Mutating an antibody against the molybdopterin synthase sulfur carrier subunit

The surface this antibody covered on the molybdopterin synthase sulfur carrier subunit ran from a hydrophobic patch of strand residues to the C-terminal tail, with charged side chains around the rim. In the starting design, the heavy chain lay over the strands, the light chain met the neighboring helices, and both touched the tail.

Target sequence: MVTVRYFAGARDAAGTETESVDATTAGELHAALVARHPALADVLPRCSLLVGGIRASTDATPIGTDETVDVLPPFAGG

Starting antibody Fv: VH: EVQLVESGGGLVQPGGSLRLSCAASGFTGDLNIDHWVRQAPGKGLEWVAGIFTYEDDTYYADSVKGRFTISADTSKNTAYLQMNSLRAEDTAVYYCARTDLRVTDGMDYWGQGTLVTVSS VL: DIQMTQSPSSLSASVGDRVTITCRASQDILKFLAWYQQKPGKAPKLLISWADELQSGVPSRFSGSGSGTDFTLTISSLQPEDFATYYCQQIYDASMTFGQGTKVEIK

Backbone model:
Amino acid sequence: MVTVRYFAGARDAAGTETESVDATTAGELHAALVARHPALADVLPRCSLLVGGIRASTDATPIGTDETVDVLPPFAGG
Amino acid sequence: EVQLVESGGGLVQPGGSLRLSCAASGFTGDLNIDHWVRQAPGKGLEWVAGIFTYEDDTYYADSVKGRFTISADTSKNTAYLQMNSLRAEDTAVYYCARTDLRVTDGMDYWGQGTLVTVSS
Amino acid sequence: DIQMTQSPSSLSASVGDRVTITCRASQDILKFLAWYQQKPGKAPKLLISWADELQSGVPSRFSGSGSGTDFTLTISSLQPEDFATYYCQQIYDASMTFGQGTKVEIK
Repeated sequence: MVTVRYFAGARDAAGTETESVDATTAGELHAALVARHPALADVLPRCSLLVGGIRASTDATPIGTDETVDVLPPFAGG
Repeated sequence: EVQLVESGGGLVQPGGSLRLSCAASGFTGDLNIDHWVRQAPGKGLEWVAGIFTYEDDTYYADSVKGRFTISADTSKNTAYLQMNSLRAEDTAVYYCARTDLRVTDGMDYWGQGTLVTVSS
Repeated sequence: DIQMTQSPSSLSASVGDRVTITCRASQDILKFLAWYQQKPGKAPKLLISWADELQSGVPSRFSGSGSGTDFTLTISSLQPEDFATYYCQQIYDASMTFGQGTKVEIK
């Protein structure tokens, strides 16, 4: 399980501050979050994902067990 | 408790340089964006530059690209705006502002402003 | 750049009036919009982010609405301390454009 934390506009779009999700890559997580929160479909592509505090550069970026992923709105649009 | 304080404003001739500082205190998070926003006398607000210090990402308004450089020293909790090749149209009050991404997308903290006058 | 156009440029109203200020973006910005209040000689103050999320400490008479290109700031019952200039700002991309401002004067 991965702990997801939403910040600022991403929190507003998701309607929650935190949740637990099964995912092993950034791309898999992206798809799971949009499936849970359809409002994120237009918002999440503009967000940055920090996996354990490090920006995920690709959909293939691995997510370890019990990692924390931060969903940050983009500074000045992404 | 939370404060932003600008310094470094003054009178400078066209083509000159100034360095503005924004000292921050009372902040506890590391997901902050520091901004400079200017306001010419009797005019509206214009965003100038921003830095996301967590990733050291910098962004500039087209009107200042190549002339201004934003930077930060996180050990001093201070942001800077190096302004080169100054023009009369750069005359404004310069505010520093901060976005705390844990709370909001907006600029939720502002300094008092420092006046920059570019005149011969 | 994303252009932000406010209407009206200025208005006069009485204490107790409902005041509405509009802001239009030149392209879809979703809900990436903030509203600020600025009093003469003071720094701006953030009122609203995410088009409709009221910041902590901001009176509940302030509200925001809209998404996409058309946004509204409403003051439900104008108070003497609400005399100020109001700015919208898109926070959708790196241009971070402000509207030109709306000056609210109390009769």

Residues are numbered sequentially along each chain, without an antibody numbering scheme. A script made each mutant from the best design so far, called the baseline. All structures and binding effects here are computed estimates that experiments would have to confirm.

Let's talk about heavy-chain Arg102Lys with light-chain Asp93Gly. The pair was predicted to hurt binding badly. In CDR-H3, Arg102 had rested against target Phe7 and hydrogen-bonded through its backbone to target Arg11. Lysine kept the charge and the packing but lost that bond. Light-chain position 93 only grazed the target either way, though glycine may have loosened its loop.

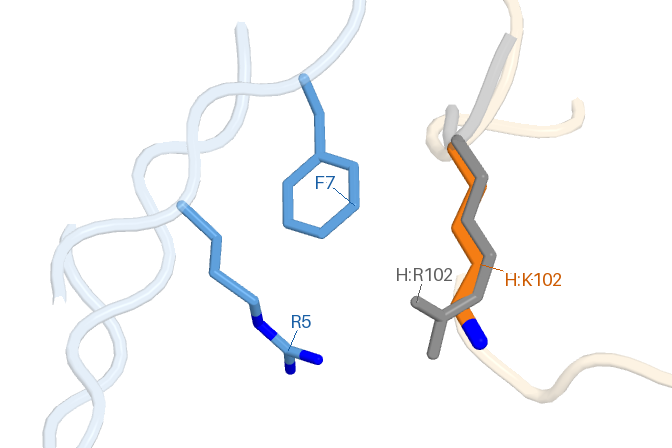
Heavy-chain Arg102Lys near target Arg5 and Phe7, with the old side chain gray, the new one orange and target residues blue. Throughout, dashed lines are the polar contacts of just the one model drawn; the description keeps to bonds found in a majority of the models.

Given heavy-chain Arg102Tyr and light-chain Glu53Tyr, expected binding was greatly diminished. Tyr102 met target Leu50 and Leu72 instead of Phe7 and Arg11, and heavy-chain Asp57 lost its salt bridge to target Arg55. Light-chain Tyr53 replaced a like-charge approach to target Asp12 with packing, which apparently could not compensate.

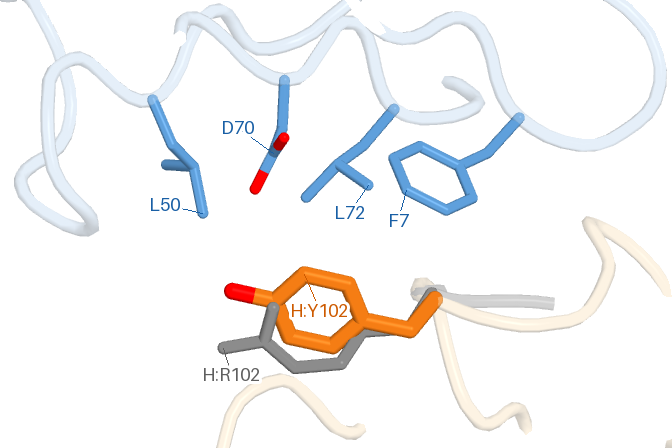
Heavy-chain Arg102Tyr by target Phe7, Leu50, Asp70 and Leu72, with the old binder laid onto the new pose.

Computed against the baseline, heavy-chain Phe52Leu with Tyr54His came out negative for binding. These CDR-H2 rings had covered target Leu72 and Leu50, and Tyr54 had hydrogen-bonded to the backbone of target Gly53. The smaller replacements lost those contacts, suggesting that they lacked the reach.

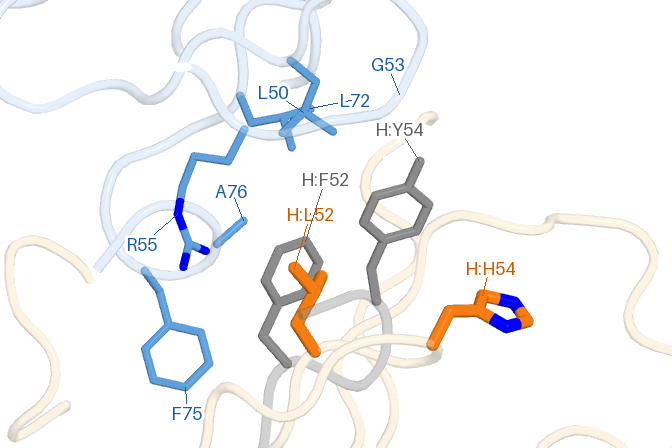
Heavy-chain Phe52Leu and Tyr54His among target Leu50, Gly53, Arg55, Leu72, Phe75 and Ala76.

The short version for heavy-chain Leu101Phe with light-chain Ala94Glu: likely much worse binding. Position 101 still touched target Pro73, while position 94 switched from target Ala76 to Phe75. A carboxylate beside that nonpolar ring may have been costly, but the contacts gave no clear explanation.

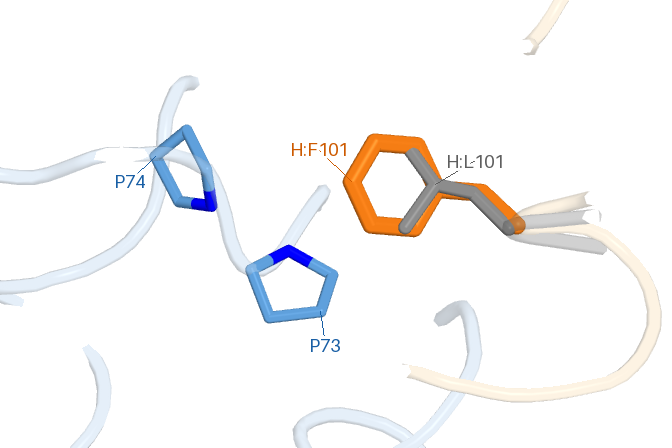
Heavy-chain Leu101Phe beside target Pro73 and Pro74.

Consider heavy-chain Ile33Lys with Tyr54Trp, which was predicted to harm binding severely. Lysine traded hydrophobic contact with target Phe75 for a hydrogen bond to the backbone of target Ala76. Tryptophan lost tyrosine's hold on target Leu50 and Gly53, and CDR-H3 lost its backbone bonds to target Arg11.

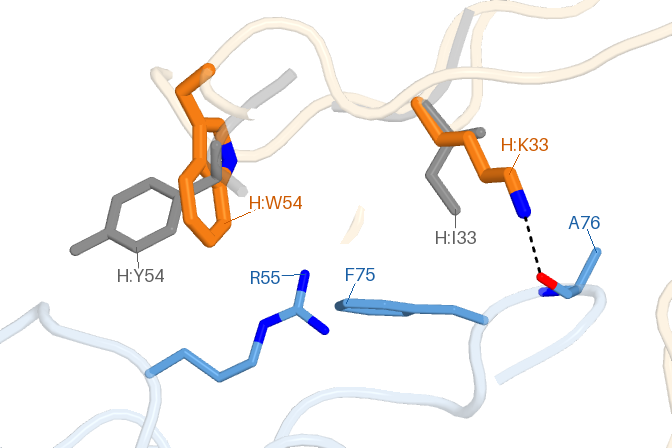
Heavy-chain Tyr54Trp and Ile33Lys near target Arg55, Phe75 and Ala76, with the old binder laid onto the new pose.

With light-chain Phe32Trp and Tyr92Phe, expected binding was essentially unaltered. The larger Trp32 settled against target Val43 and Pro74. Phe92, lacking a hydroxyl, lost the side-chain hydrogen bond to target Arg46 but kept the backbone bond and packing. Gain and loss may have cancelled, and the starting design remained the baseline.

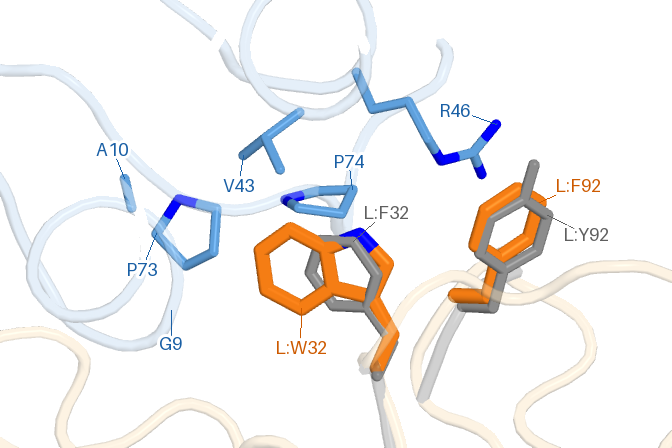
Light-chain Phe32Trp and Tyr92Phe with target residues including Val43, Arg46, Pro73 and Pro74.

For heavy-chain Ile51Phe with Leu101Trp, the computed outcome was strongly negative for binding. Ile51 had only brushed target Phe75, while Leu101 had sat against target Pro73. The added bulk may have crowded the loops, but the mutant could not be placed reliably enough to tell.

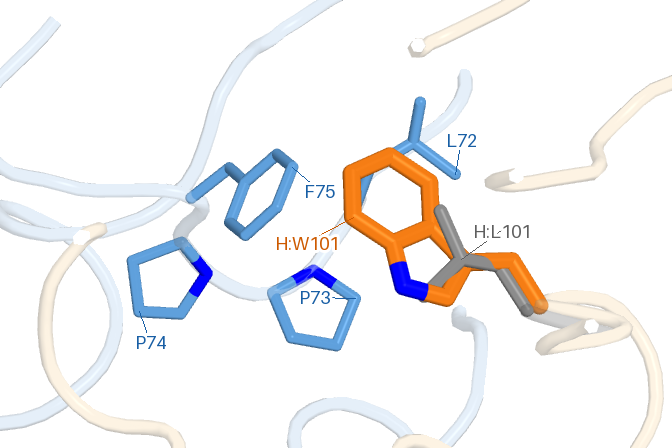
Heavy-chain Leu101Trp with target Leu72, Pro73, Pro74 and Phe75.

In brief, heavy-chain Arg102Ile with light-chain Phe32Leu meant far worse predicted binding. Arg102 had engaged target Phe7 and Arg11, whereas Phe32 had made only glancing contact. This complex was also too uncertain to reveal what the new side chains did.

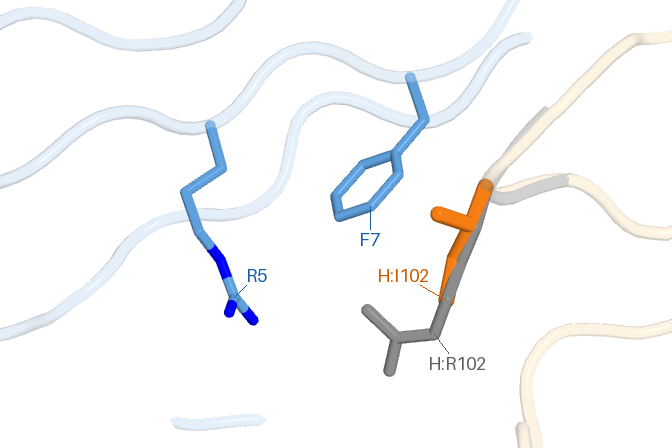
Heavy-chain Arg102Ile near target Arg5 and Phe7, with the mutant laid onto the earlier design's pose.

Let's turn to heavy-chain Arg102Leu with light-chain Asp93Met. It hurt predicted binding. Leucine preserved both the packing against target Phe7 and the backbone bond to target Arg11, and Met93 stayed at the fringe. That may be why it fared less badly than the other Arg102 mutants, though it left the decline itself unexplained.

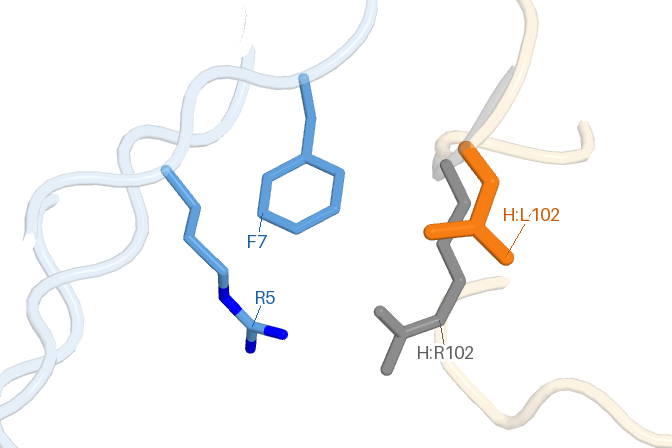
Heavy-chain Arg102Leu beside target Arg5 and Phe7.

Given heavy-chain Val103Ile and light-chain Tyr92Trp, expected binding improved. Ile103 kept the backbone bond to target Arg11. In CDR-L3, Trp92 gave up a side-chain hydrogen bond to target Arg46 but spread across both Arg46 and Pro74, while light-chain Phe32 gained contact with target Gly9. The broader ring plausibly helped, though neither mutation was tested alone. Both entered the baseline.

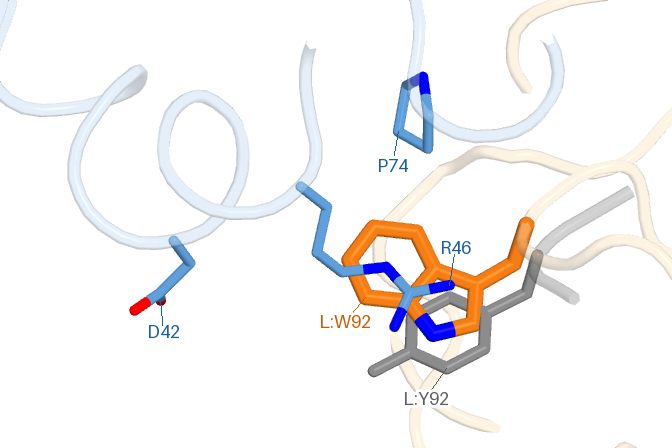
Light-chain Tyr92Trp with target Asp42, Arg46 and Pro74.

Computed against this new baseline, heavy-chain Tyr59Leu with light-chain Trp50Asn was negative for binding. Trp50 had lain across target Gly9, Asp12 and Ala13, a helical surface that the small, polar asparagine hardly reached. Leu59 kept target Phe75 but lost Gly78. A new salt bridge from light-chain Lys31 to target Asp12 apparently fell short of replacing that packing.

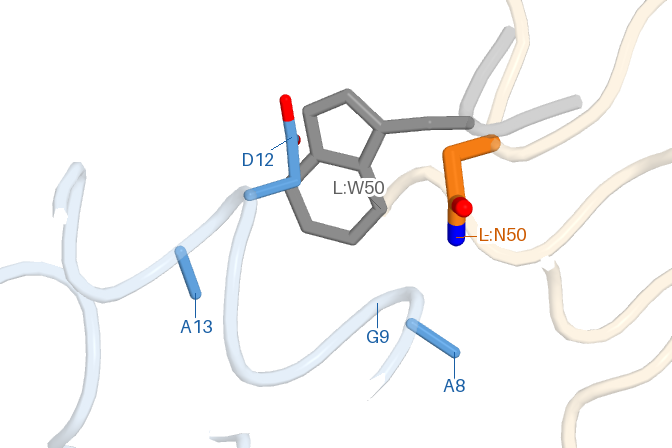
Light-chain Trp50Asn with target Ala8, Gly9, Asp12 and Ala13.

The short version for heavy-chain Leu31Phe with light-chain Leu30Ile: better predicted binding. In the baseline, Leu31 of CDR-H1 had packed only against target Phe7. Phenylalanine also reached target Leu50, Asp70 and Leu72, its flat ring seemingly suited to this largely hydrophobic strand surface. Ile30, like the leucine before it, touched target Asp42. Their effects were not separated, and both were carried forward.

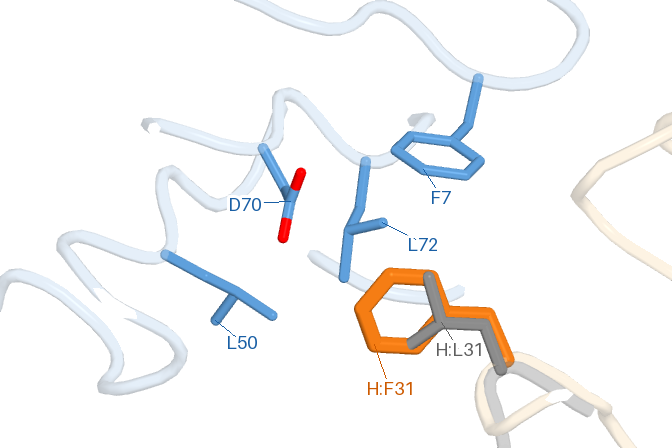
Heavy-chain Leu31Phe with target Phe7, Leu50, Asp70 and Leu72.

Take heavy-chain Tyr59Phe with Asp105Gly. The pair was predicted to damage binding heavily. Tyr59 had hydrogen-bonded to the target backbone at Phe75, and Asp105 at Gly9. Both bonds vanished, along with close packing by either residue. Those losses seemed to outweigh any relief from removing a negative charge near target Asp12.

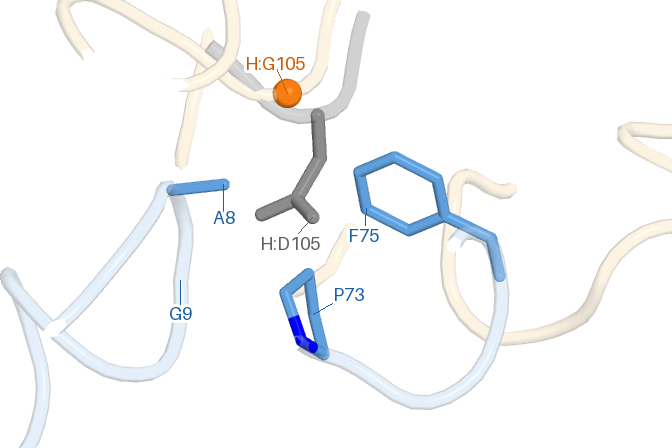
Heavy-chain Asp105Gly with target Ala8, Gly9, Pro73 and Phe75.

With heavy-chain Phe31Met and light-chain Trp92Leu, expected binding fell sharply. Methionine retained only target Phe7 from the strand patch. Leu92 still touched target Arg46 and Pro74 but lost its backbone bond to Arg46. Hydrophobic character alone appeared insufficient to replace this pair of rings.

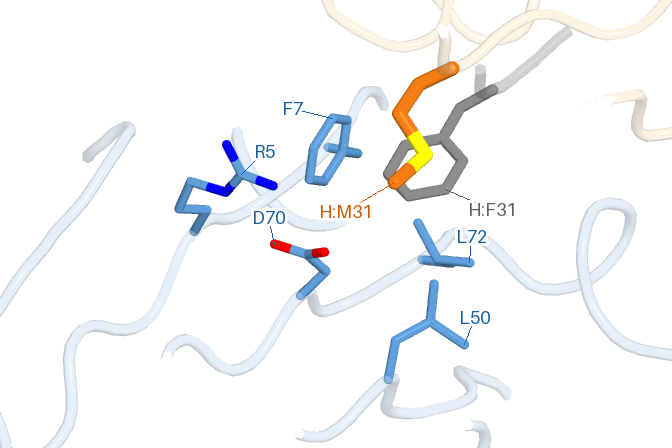
Heavy-chain Phe31Met with target Arg5, Phe7, Leu50, Asp70 and Leu72.

Set against the baseline, heavy-chain Phe31Gly with light-chain Glu53Leu was computed to be strongly negative for binding. With no side chain, Gly31 made no lasting contact with the strand patch. Leu53 removed a like charge near target Asp12 but scarcely touched it, probably a small return for the lost ring.

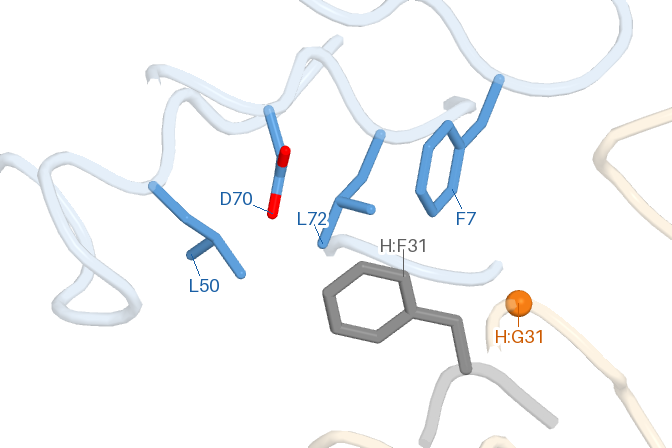
Heavy-chain Phe31Gly with target Phe7, Leu50, Asp70 and Leu72.

In short, heavy-chain Asp57Pro with Asp105Met gave much worse predicted binding. Proline removed the salt bridge to target Arg55, although heavy-chain Glu55 formed one instead. Methionine kept contact with target Ala8 but lost Pro73 and the bond to the Gly9 backbone, for which a carboxylate is much better suited.

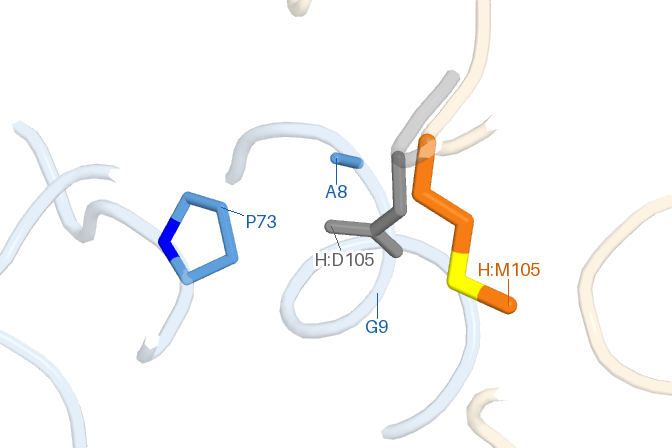
Heavy-chain Asp105Met with target Ala8, Gly9 and Pro73.

Let's look at heavy-chain Glu55Tyr with light-chain Met96Ile. It left predicted binding about the same. Tyrosine added contact with target Leu50 and hydrogen bonds to the target backbone at Gly53 and Arg55, while Ile96 lost methionine's contact with target Phe75. The changes may have offset each other, and neither was kept.

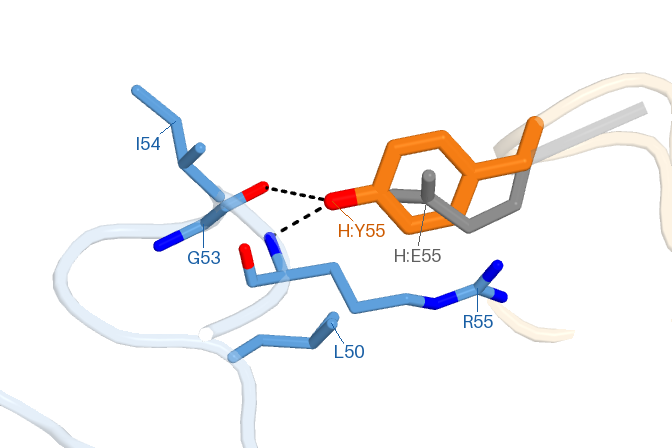
Heavy-chain Glu55Tyr with target Leu50, Gly53, Ile54 and Arg55.

Given heavy-chain Phe52Tyr and Asp105Phe, expected binding was greatly reduced. Phe52 had touched target Leu72 and Ala76, and Asp105 had bonded to the backbone of target Gly9, which a phenylalanine side chain cannot do. No dependable arrangement of the complex emerged, so the cause remained uncertain.

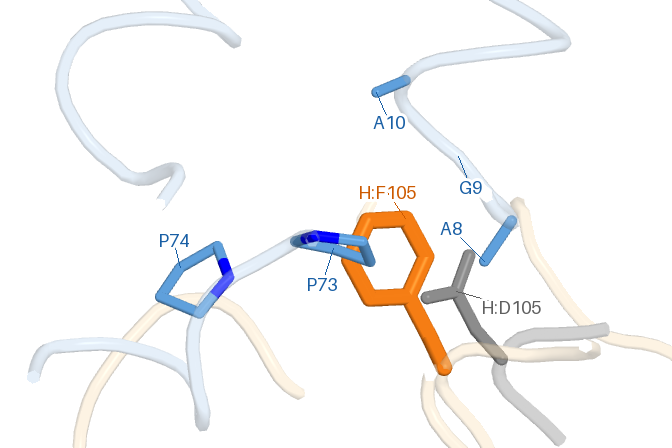
Heavy-chain Asp105Phe with target Ala8, Gly9, Ala10, Pro73 and Pro74.

The best design overall carried heavy-chain Leu31Phe and Val103Ile with light-chain Leu30Ile and Tyr92Trp. Its interface was modelled with confidence, and its predicted binding was far better than that of the starting design.

Final antibody Fv: VH: EVQLVESGGGLVQPGGSLRLSCAASGFTGDFNIDHWVRQAPGKGLEWVAGIFTYEDDTYYADSVKGRFTISADTSKNTAYLQMNSLRAEDTAVYYCARTDLRITDGMDYWGQGTLVTVSS VL: DIQMTQSPSSLSASVGDRVTITCRASQDIIKFLAWYQQKPGKAPKLLISWADELQSGVPSRFSGSGSGTDFTLTISSLQPEDFATYYCQQIWDASMTFGQGTKVEIK

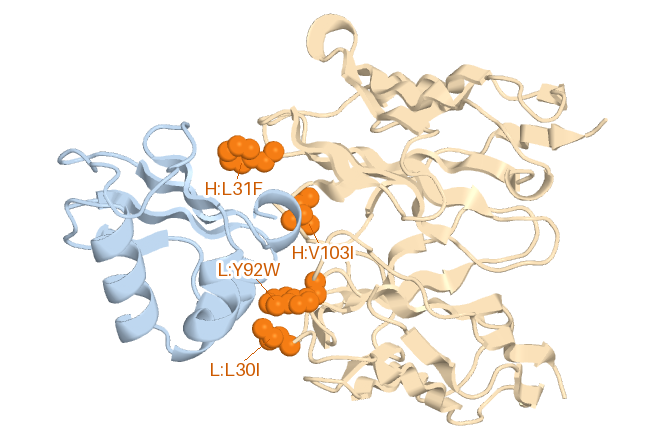
The whole final complex, with the target pale blue, the binder pale orange and side chains that differ from the start as orange spheres.

Because mutations came in pairs, the lessons for single positions are inferences. The predictions favored broad aromatic side chains: heavy-chain Phe31, Phe52 and Tyr54 over target Phe7, Leu50 and Leu72, light-chain Trp50 against the helix at target Gly9, and light-chain Trp92 across target Arg46 and Pro74. Target Phe75 sat in largely nonpolar surroundings that included heavy-chain Ile33 and Tyr59 and light-chain Ala94 and Met96.

They also favored keeping specific polar links from the heavy chain: Tyr54, Tyr59 and Asp105 to the target backbone, Asp57 to target Arg55, and the backbone of Arg102 and Ile103 to target Arg11. The changes to avoid, by these predictions, were replacing heavy-chain Arg102 or Asp105, enlarging heavy-chain Leu101 to an aromatic, putting charge beside target Phe75, and trading the main contact rings for smaller side chains.